User: The target is shikimate kinase from Motilibacter, and the binder is a 94-residue minibinder. Where do they meet?

Target: MTGQPSEARVLLMGMMAVGKSTVGGALAAATGWPYVDNDELVLRANGVTTRQVLDTGGRPAIRQAESRALRQALAEPAPLVAGVAAGVVEIEDDIATLRSADALVVWLHAPIEVLVQRVGTGEDRPWLSPDPEAALRRLAEGRDPIYSSLADLSLDTSATSTGECVQRILDALGPLAHPS

Starting binder: EEYEITIGGKKYYVKKNENGEYAVFDENGNQLPLAEIEPDPDHGPSLSAKTEITVPASEVKEIYVYVDKDEGYVVVNFVLKDGSEKYALAILPQ

Co-folded model of the target and the binder:
């Protein structure tokens, strides 16, 4: 663990469909802390939606907007649970920001075959067709080593119940999980 | 080879134009431009795609077509005979 945060701030990181919203929502319900997903962070940090950013400026613009969203998550008052964009680990400055973040960085992961099943037959993400498994494996090959190197805590959401994920995050926070 | 798409009671077709190139046509026969895209793996295609593409049908092995009725676009994945792939976007009229 690279460091204990000074306040109850949790960043949830991982590939699409790993369960960031499920774990984040459950942690928020258990603590009373706010949970903010990445789309909401993008809106707060940029003044426009993720879709609007992508449609006006393409991939470079969405990566910049997600970088601002990451910094927004670190600037907002604690306590906070935030889902950060899966693609932040593609940007060197964001990797550096995560490495030095005053936050508990949690990597949620699952086996590729589980992710494939969670994204379905491609109806939601047809650009992964015709072989979603191969597409997700290529993506994870580039991202997973970086997620692993940045994480203070790693959780396999296919092998760990949502309740156990919450408990492990609270355990990692120690006294910060139980404010007066 | 021709793919028929129905959205909101209107028909669209992915088929060859008079030059032997794949294109998207509305029900009145008007050709919609195709733009080459590289979809973002997390968010999908940008509707601000910039590079118009022509795809000779003689180079194509397979086609996969996706329609997003809510956003009003068609994505075509062309699997080429050389094993490479191209993604193209057509924006449907509102």
């Amino acid at each position: 663990m690279t460091g204990q945060p000074s306040e109850a701030r949790v960043l949830l990181m991982g590939m699409m469909a790993v369960g960031k919203s499920t774990v984040g929502g459950a942690l928020a319900a258990a603590t009373g802390w706010p949970y903010v997903d990445n789309d909401e962070l993008v809106l707060r940090a940029n003044g426009v939606t993720t879709r609007q950013v992508l449609d006006t400026g393409g991939r470079p613009a969405i990566r910049q907007a997600e970088s601002r969203a990451l910094r927004q998550a670190l600037a907002e008052p604690a306590p906070l649970v935030a889902g950060v964009a899966a693609g932040v680990v593609e940007i060197e400055d964001d990797i550096a920001t995560l490495r030095s973040a005053d936050a508990l960085v949690v990597w949620l992961h699952a086996p590729i075959e589980v992710l494939v099943q969670r994204v379905g037959t491609g109806e939601d993400r047809p650009w992964l067709s015709p072989d979603p498994e191969a597409a997700l494996r290529r993506l994870a090959e580039g991202r997973d080593p970086i997620y692993s190197s940045l994480a203070d805590l790693s959780l396999d959401t296919s092998a760990t119940s949502t309740g156990e994920c919450v408990q492990r995050i609270l355990d990692a926070l120690g006294p910060l999980a139980h404010p007066s | 080879e021709e793919y028929e798409i129905t959205i909101g009671g209107k028909k669209y077709y992915v088929k060859k134009n008079e030059n032997g190139e794949y294109a998207v046509f509305d029900e009145n026969g008007n050709q919609l431009p195709l733009a080459e895209i590289e979809p973002d793996p997390d968010h999908g295609p940008s509707l601000s795609a910039k590079t118009e593409i022509t795809v000779p049908a003689s180079e194509v092995k397979e086609i996969y077509v996706y329609v997003d009725k809510d956003e009003g676009y068609v994505v075509v994945n062309f699997v080429l005979k050389d094993g490479s792939e191209k993604y193209a976007l057509a924006i449907l009229p509102q």

Expert: A binder loop, residues 39 to 48, lies against target helices bearing Arg51, Asp55, Arg59, Arg63, Glu66 and Arg143. The binder's strands meet target Pro126 through Pro130. All structures and outcomes here are computed predictions, untested by experiment.

User: In that loop, His43 hydrogen-bonds to target Glu66, and Leu47 rests on target Asp55. If we make H43F+L47Y, do we lose affinity?

Expert: Yes, predicted affinity falls sharply, and no reliable pose emerges. Phenylalanine cannot keep the Glu66 bond, which may contribute.

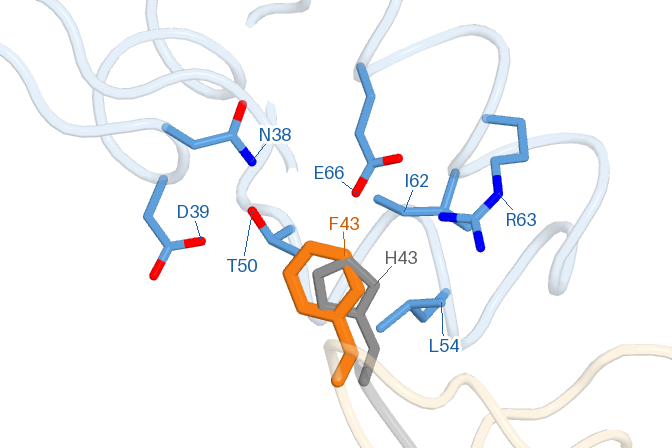
H43F near target Ile62 and Glu66, with the old side chain gray, the new orange and target residues blue. Dashes in these pictures mark polar contacts in a single prediction; the description keeps to bonds found in a majority of the models.

User: Binder Ser46 bonds to target Leu54's backbone, while strand residues Tyr66 and Glu85 touch target Pro126 and, faintly, Pro130. In which direction does S46K+Y66F+E85R push binding?

Expert: Downward, in the prediction. The candidate's placement is uncertain, but losing serine's hydrogen bond is a possible cause.

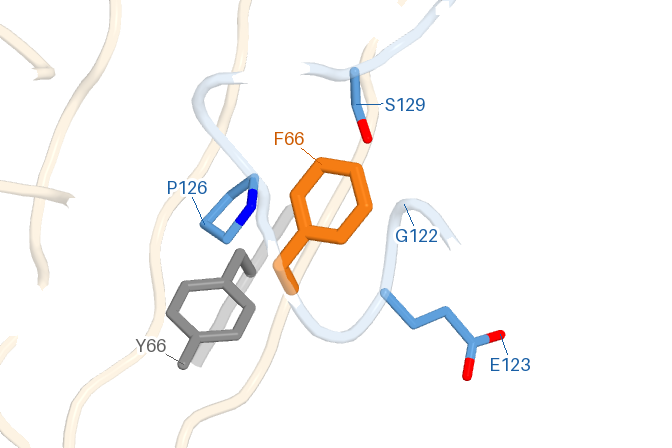
Y66F beside target Pro126 and Ser129.

User: Binder Pro45 lies against target Trp127, and Leu47 against target Asp55. What is the net effect of P45M+L47N?

Expert: A net loss in predicted binding, with no dependable contacts to inspect. Removing proline may loosen the loop.

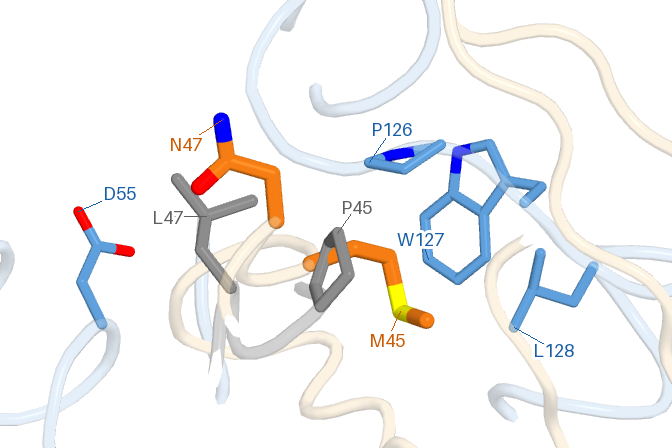
P45M+L47N with target Asp55 and Trp127.

User: Binder Tyr64, on a strand, covers target Pro130, which Glu85 grazes. Changing Leu47 too, what is the expected effect of L47K+Y64L+E85R?

Expert: Essentially none is expected, so the start remains the working design. Lys47 keeps the backbone bond and packing with target Asp55, Leu64 meets target Ser129 and Pro130, and Arg85 reaches Pro130. These contacts apparently tolerate different side chains.

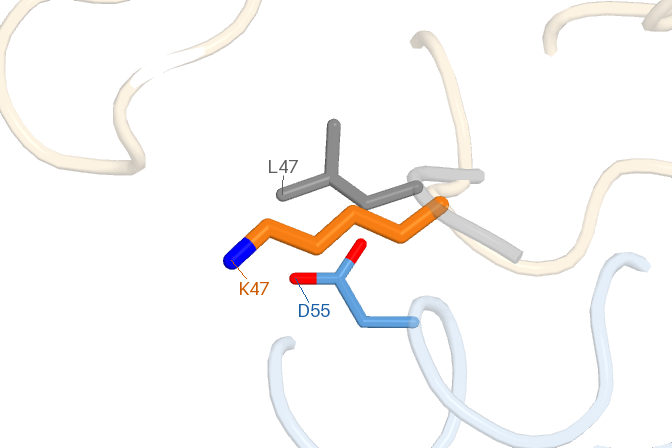
L47K beside target Asp55.

User: Does S46T+L47G+Y64Q, altering contacts with target Leu54, Asp55 and Pro130, show enhanced affinity?

Expert: No, modelled affinity is diminished and the pose is unsettled. Glycine may make the loop too flexible, though its part isn't isolated.

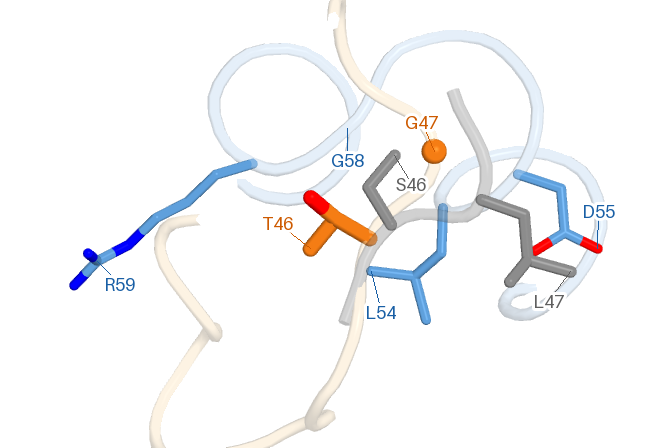
S46T+L47G near target Leu54 and Asp55.

User: L47P+Y64L+Y66F replaces residues touching target Asp55, Pro130 and Pro126. Does it favor binding or disfavor it?

Expert: The prediction disfavors it and offers no trustworthy geometry. Leu64 appears in a tolerated candidate, so suspicion falls on proline, which lacks a backbone NH, or on the lost Tyr66 hydroxyl.

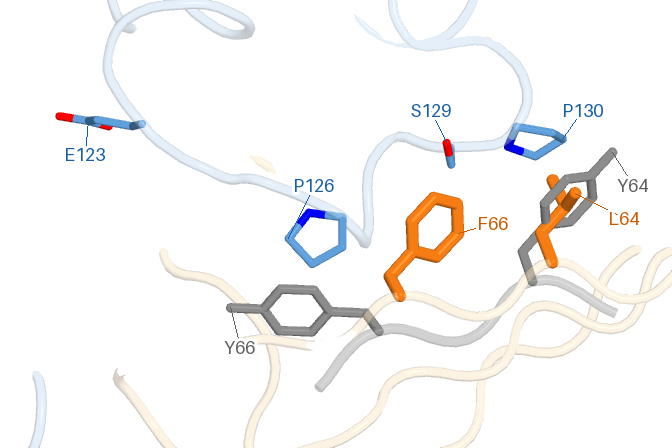
Y64L+Y66F near target Pro126 and Pro130.

User: Binder Asp42 pairs with target Arg63 and Arg143. Ser48 bonds to target Asp55's backbone, and Glu71, in another loop, sits near its charge. Do we lose affinity with D42W+S48E+E71D?

Expert: Yes, computed affinity drops steeply, leaving the binder's position unclear. Tryptophan probably suits the arginine pair poorly, being bulky and uncharged.

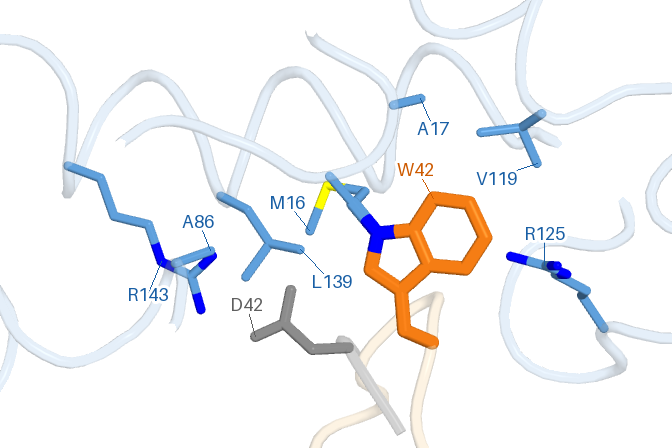
D42W among target Met16, Leu139 and Arg143.

User: Binder Asp40 forms salt bridges with target Arg59 and Arg63, while Glu38 and Glu85 only skim the target. Which way does E38K+D40H+E85M push binding?

Expert: Far downward, as modelled, without a credible pose. Stripping negative charge from beside the arginines is the likely problem.

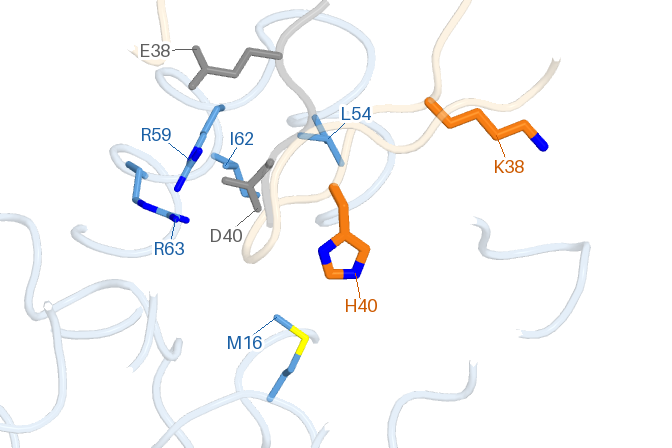
E38K+D40H near target Arg59 and Arg63.

User: D40I+P45S+Y87S replaces that same aspartate and two residues lying on target Trp127. What is the net effect?

Expert: A large predicted loss. New contacts can't be assigned, but giving up both salt bridges and ring packing could explain it.

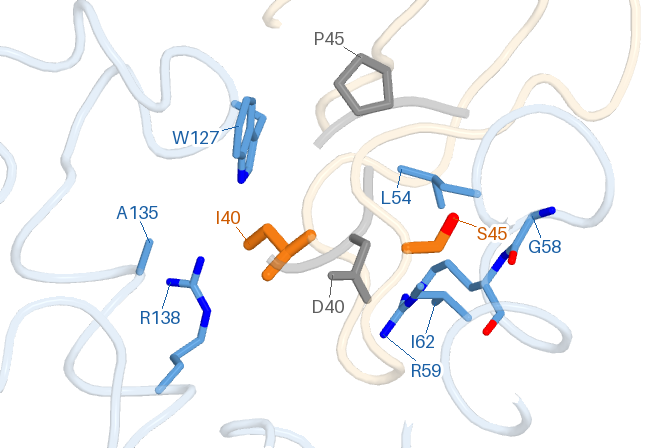
D40I+P45S laid onto the working design's pose, near target Arg59 and Trp127.

User: Binder Ser46, Leu47 and Ser48 hold target Leu54 and Asp55. What should we expect from S46K+L47N+S48L?

Expert: Much weaker binding is expected, with no clear docking. Longer side chains replacing both serines may disrupt their bonds to the target backbone.

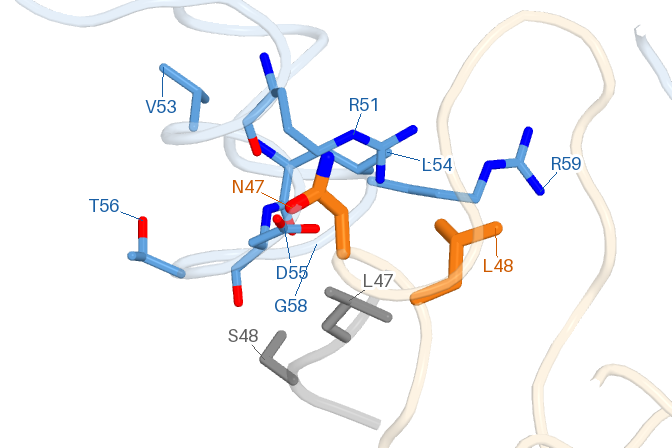
L47N+S48L overlaid on the working design's pose, by target Asp55 and Thr56.

User: Binder Pro41 nestles against target Arg59 and Leu139. Does P41V+L47Y+E85L, which also alters the contacts with target Asp55 and Pro130, enhance affinity?

Expert: No, predicted affinity is lower and the arrangement doubtful. Proline may shape the loop, but Tyr47, shared with another losing candidate, could also matter.

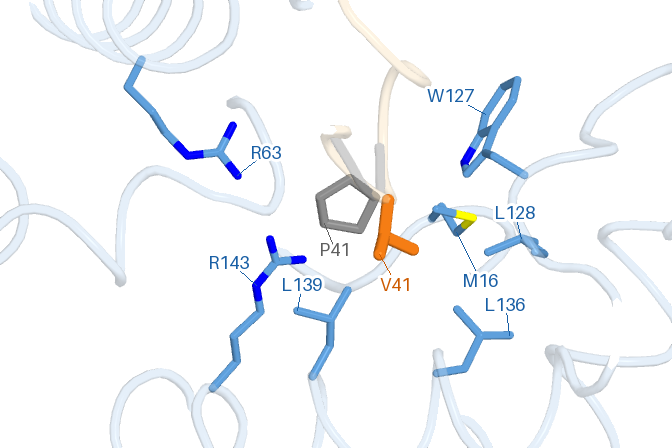
P41V near target Trp127 and Leu139.

User: Does E38Y+D40E+E85D, changing the arginine-bound Asp40 and two peripheral glutamates, favor binding?

Expert: It is predicted to disfavor it, and yields no firm pose. Position 40 keeps its charge, so length may matter there, unless the other changes are responsible.

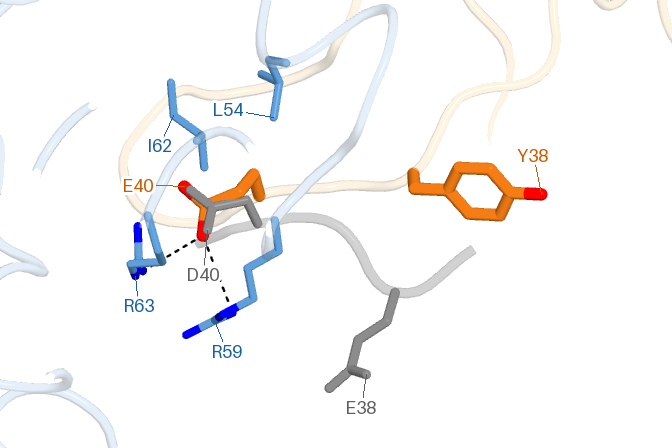
E38Y+D40E beside target Arg59 and Arg63.

User: Binder Tyr66 leans on target Pro126, and Glu71 lies near target Asp55. If we make Y66W+E71R, do we lose affinity?

Expert: No, we gain predicted affinity, and this becomes the working design. Trp66 spans target Pro126 and Trp127. Arg71 forms a salt bridge with target Asp55 and lies against target Arg51 despite their like charges. Broader packing and turning repulsion into attraction may both help.

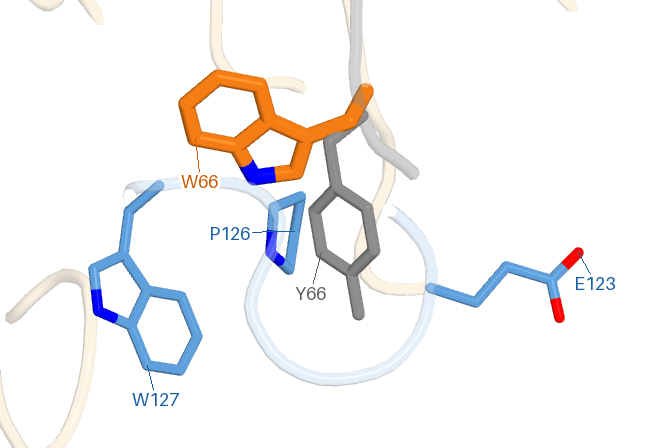
Y66W with target Pro126 and Trp127.

User: Binder His43 now touches target Thr50, Ile62 and Glu66, Ser48 meets target Thr56, and Glu85 brushes target Pro130. In which direction does H43Y+S48N+E85K push binding?

Expert: Strongly upward in the prediction, so all three carry forward. Tyr43 keeps those contacts, hydrogen-bonding to target Asn38 as well as Glu66. Backbone bonds return from Tyr43 to target Arg51 and from Asn48 to target Asp55, while Lys85 stays marginal. A ring with a polar tip plausibly suits position 43, consistent with the phenylalanine candidate, though no change is tested alone.

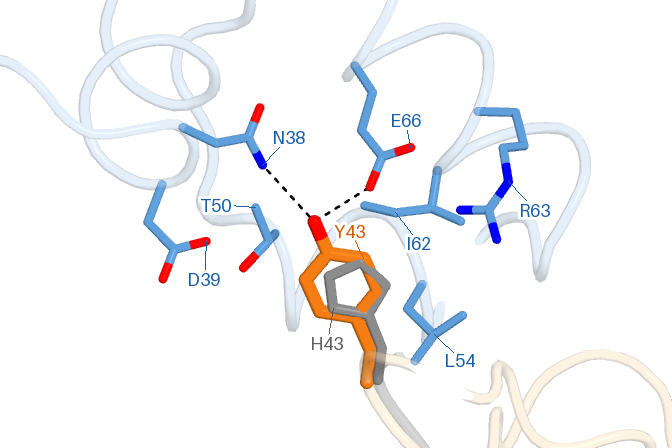
H43Y among target Asn38, Thr50, Ile62 and Glu66.

User: Binder Tyr64 contacts target Ser129 and Pro130, while loop Ile37 and strand Val76 make no lasting target contact. What is the net effect of I37V+Y64V+V76I?

Expert: A net gain in computed binding, making this the working design. Val64 keeps both contacts, and Val37 and Ile76 stay off the interface. Binder Asn48 gains a bond to target Thr56's backbone, while Pro45 and Tyr87 stop packing against target Trp127. These contacts don't clearly explain the gain.

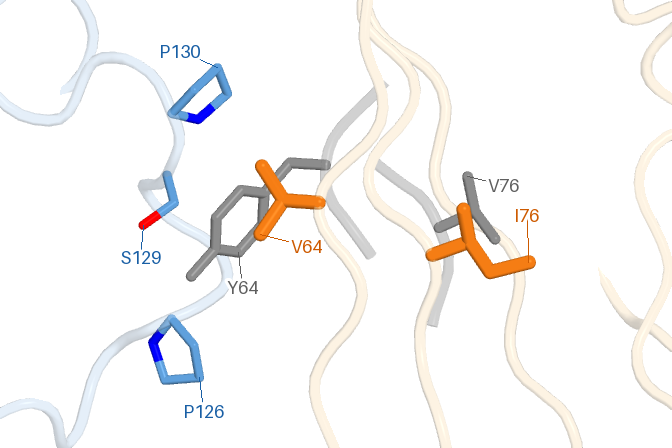
Y64V+V76I with target Ser129 and Pro130.

User: Binder Tyr43 bonds to target Asn38 and Glu66, Leu47 to target Asp55, and strand residue Asn77 to the target backbone at Pro126 and Ser129. What is the expected effect of Y43E+L47H+N77E?

Expert: It is expected to diminish binding greatly, so the working design stays. The pose is unreliable, but Glu43 may repel target Glu66, and Glu77 cannot donate hydrogen bonds as asparagine's side chain does.

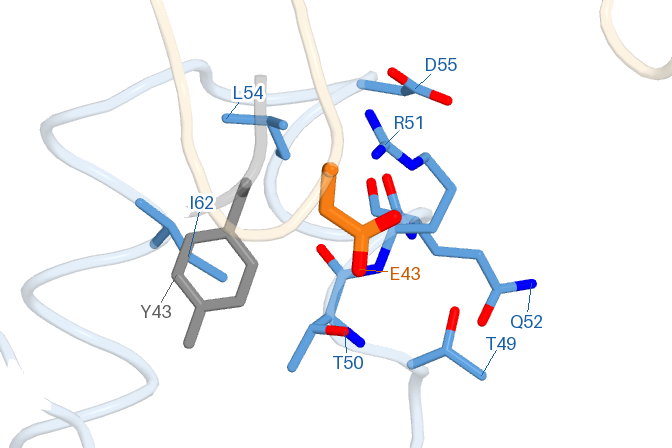
Y43E placed on the working design's pose, near target Thr50, Arg51 and Ile62.

User: Which design is best overall, and what does this target want?

Expert: The best carries I37V+H43Y+S48N+Y64V+Y66W+E71R+V76I+E85K. It is predicted to bind far better than the start, with a confidently modelled interface.

Final binder: EEYEITIGGKKYYVKKNENGEYAVFDENGNQLPLAEVEPDPDYGPSLNAKTEITVPASEVKEIVVWVDKDRGYVVINFVLKDGSKKYALAILPQ

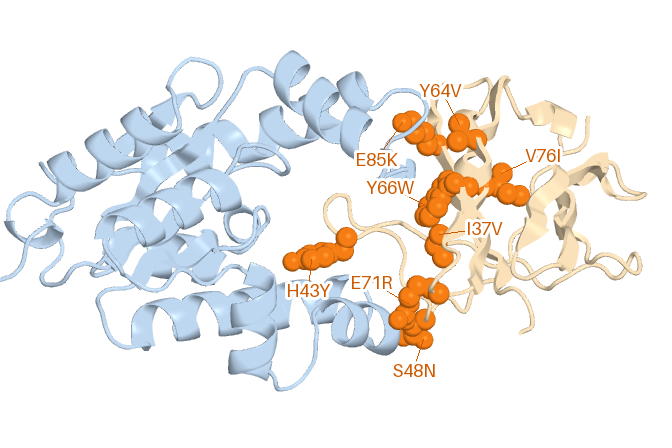
The final complex, target pale blue and binder pale orange, with changed side chains as orange spheres.

The predictions favor binder aspartates at 40 and 42 facing target Arg59, Arg63 and Arg143, and a hydrogen-bonding ring, Tyr43, reaching target Asn38 and Glu66. Compact polar residues at 46 and 48 follow the target backbone, while Arg71 complements target Asp55. On the strands, they favor broad Trp66 over target Pro126 and Trp127, hydrophobic Val64 over target Pro130, and Asn77 for backbone bonds.

They disfavor candidates that remove the loop's aspartates or replace Pro41 or Pro45, put long side chains at 46 or 48, or place acids at 43 and 77. Because the changes come in groups, each single-position preference remains an inference.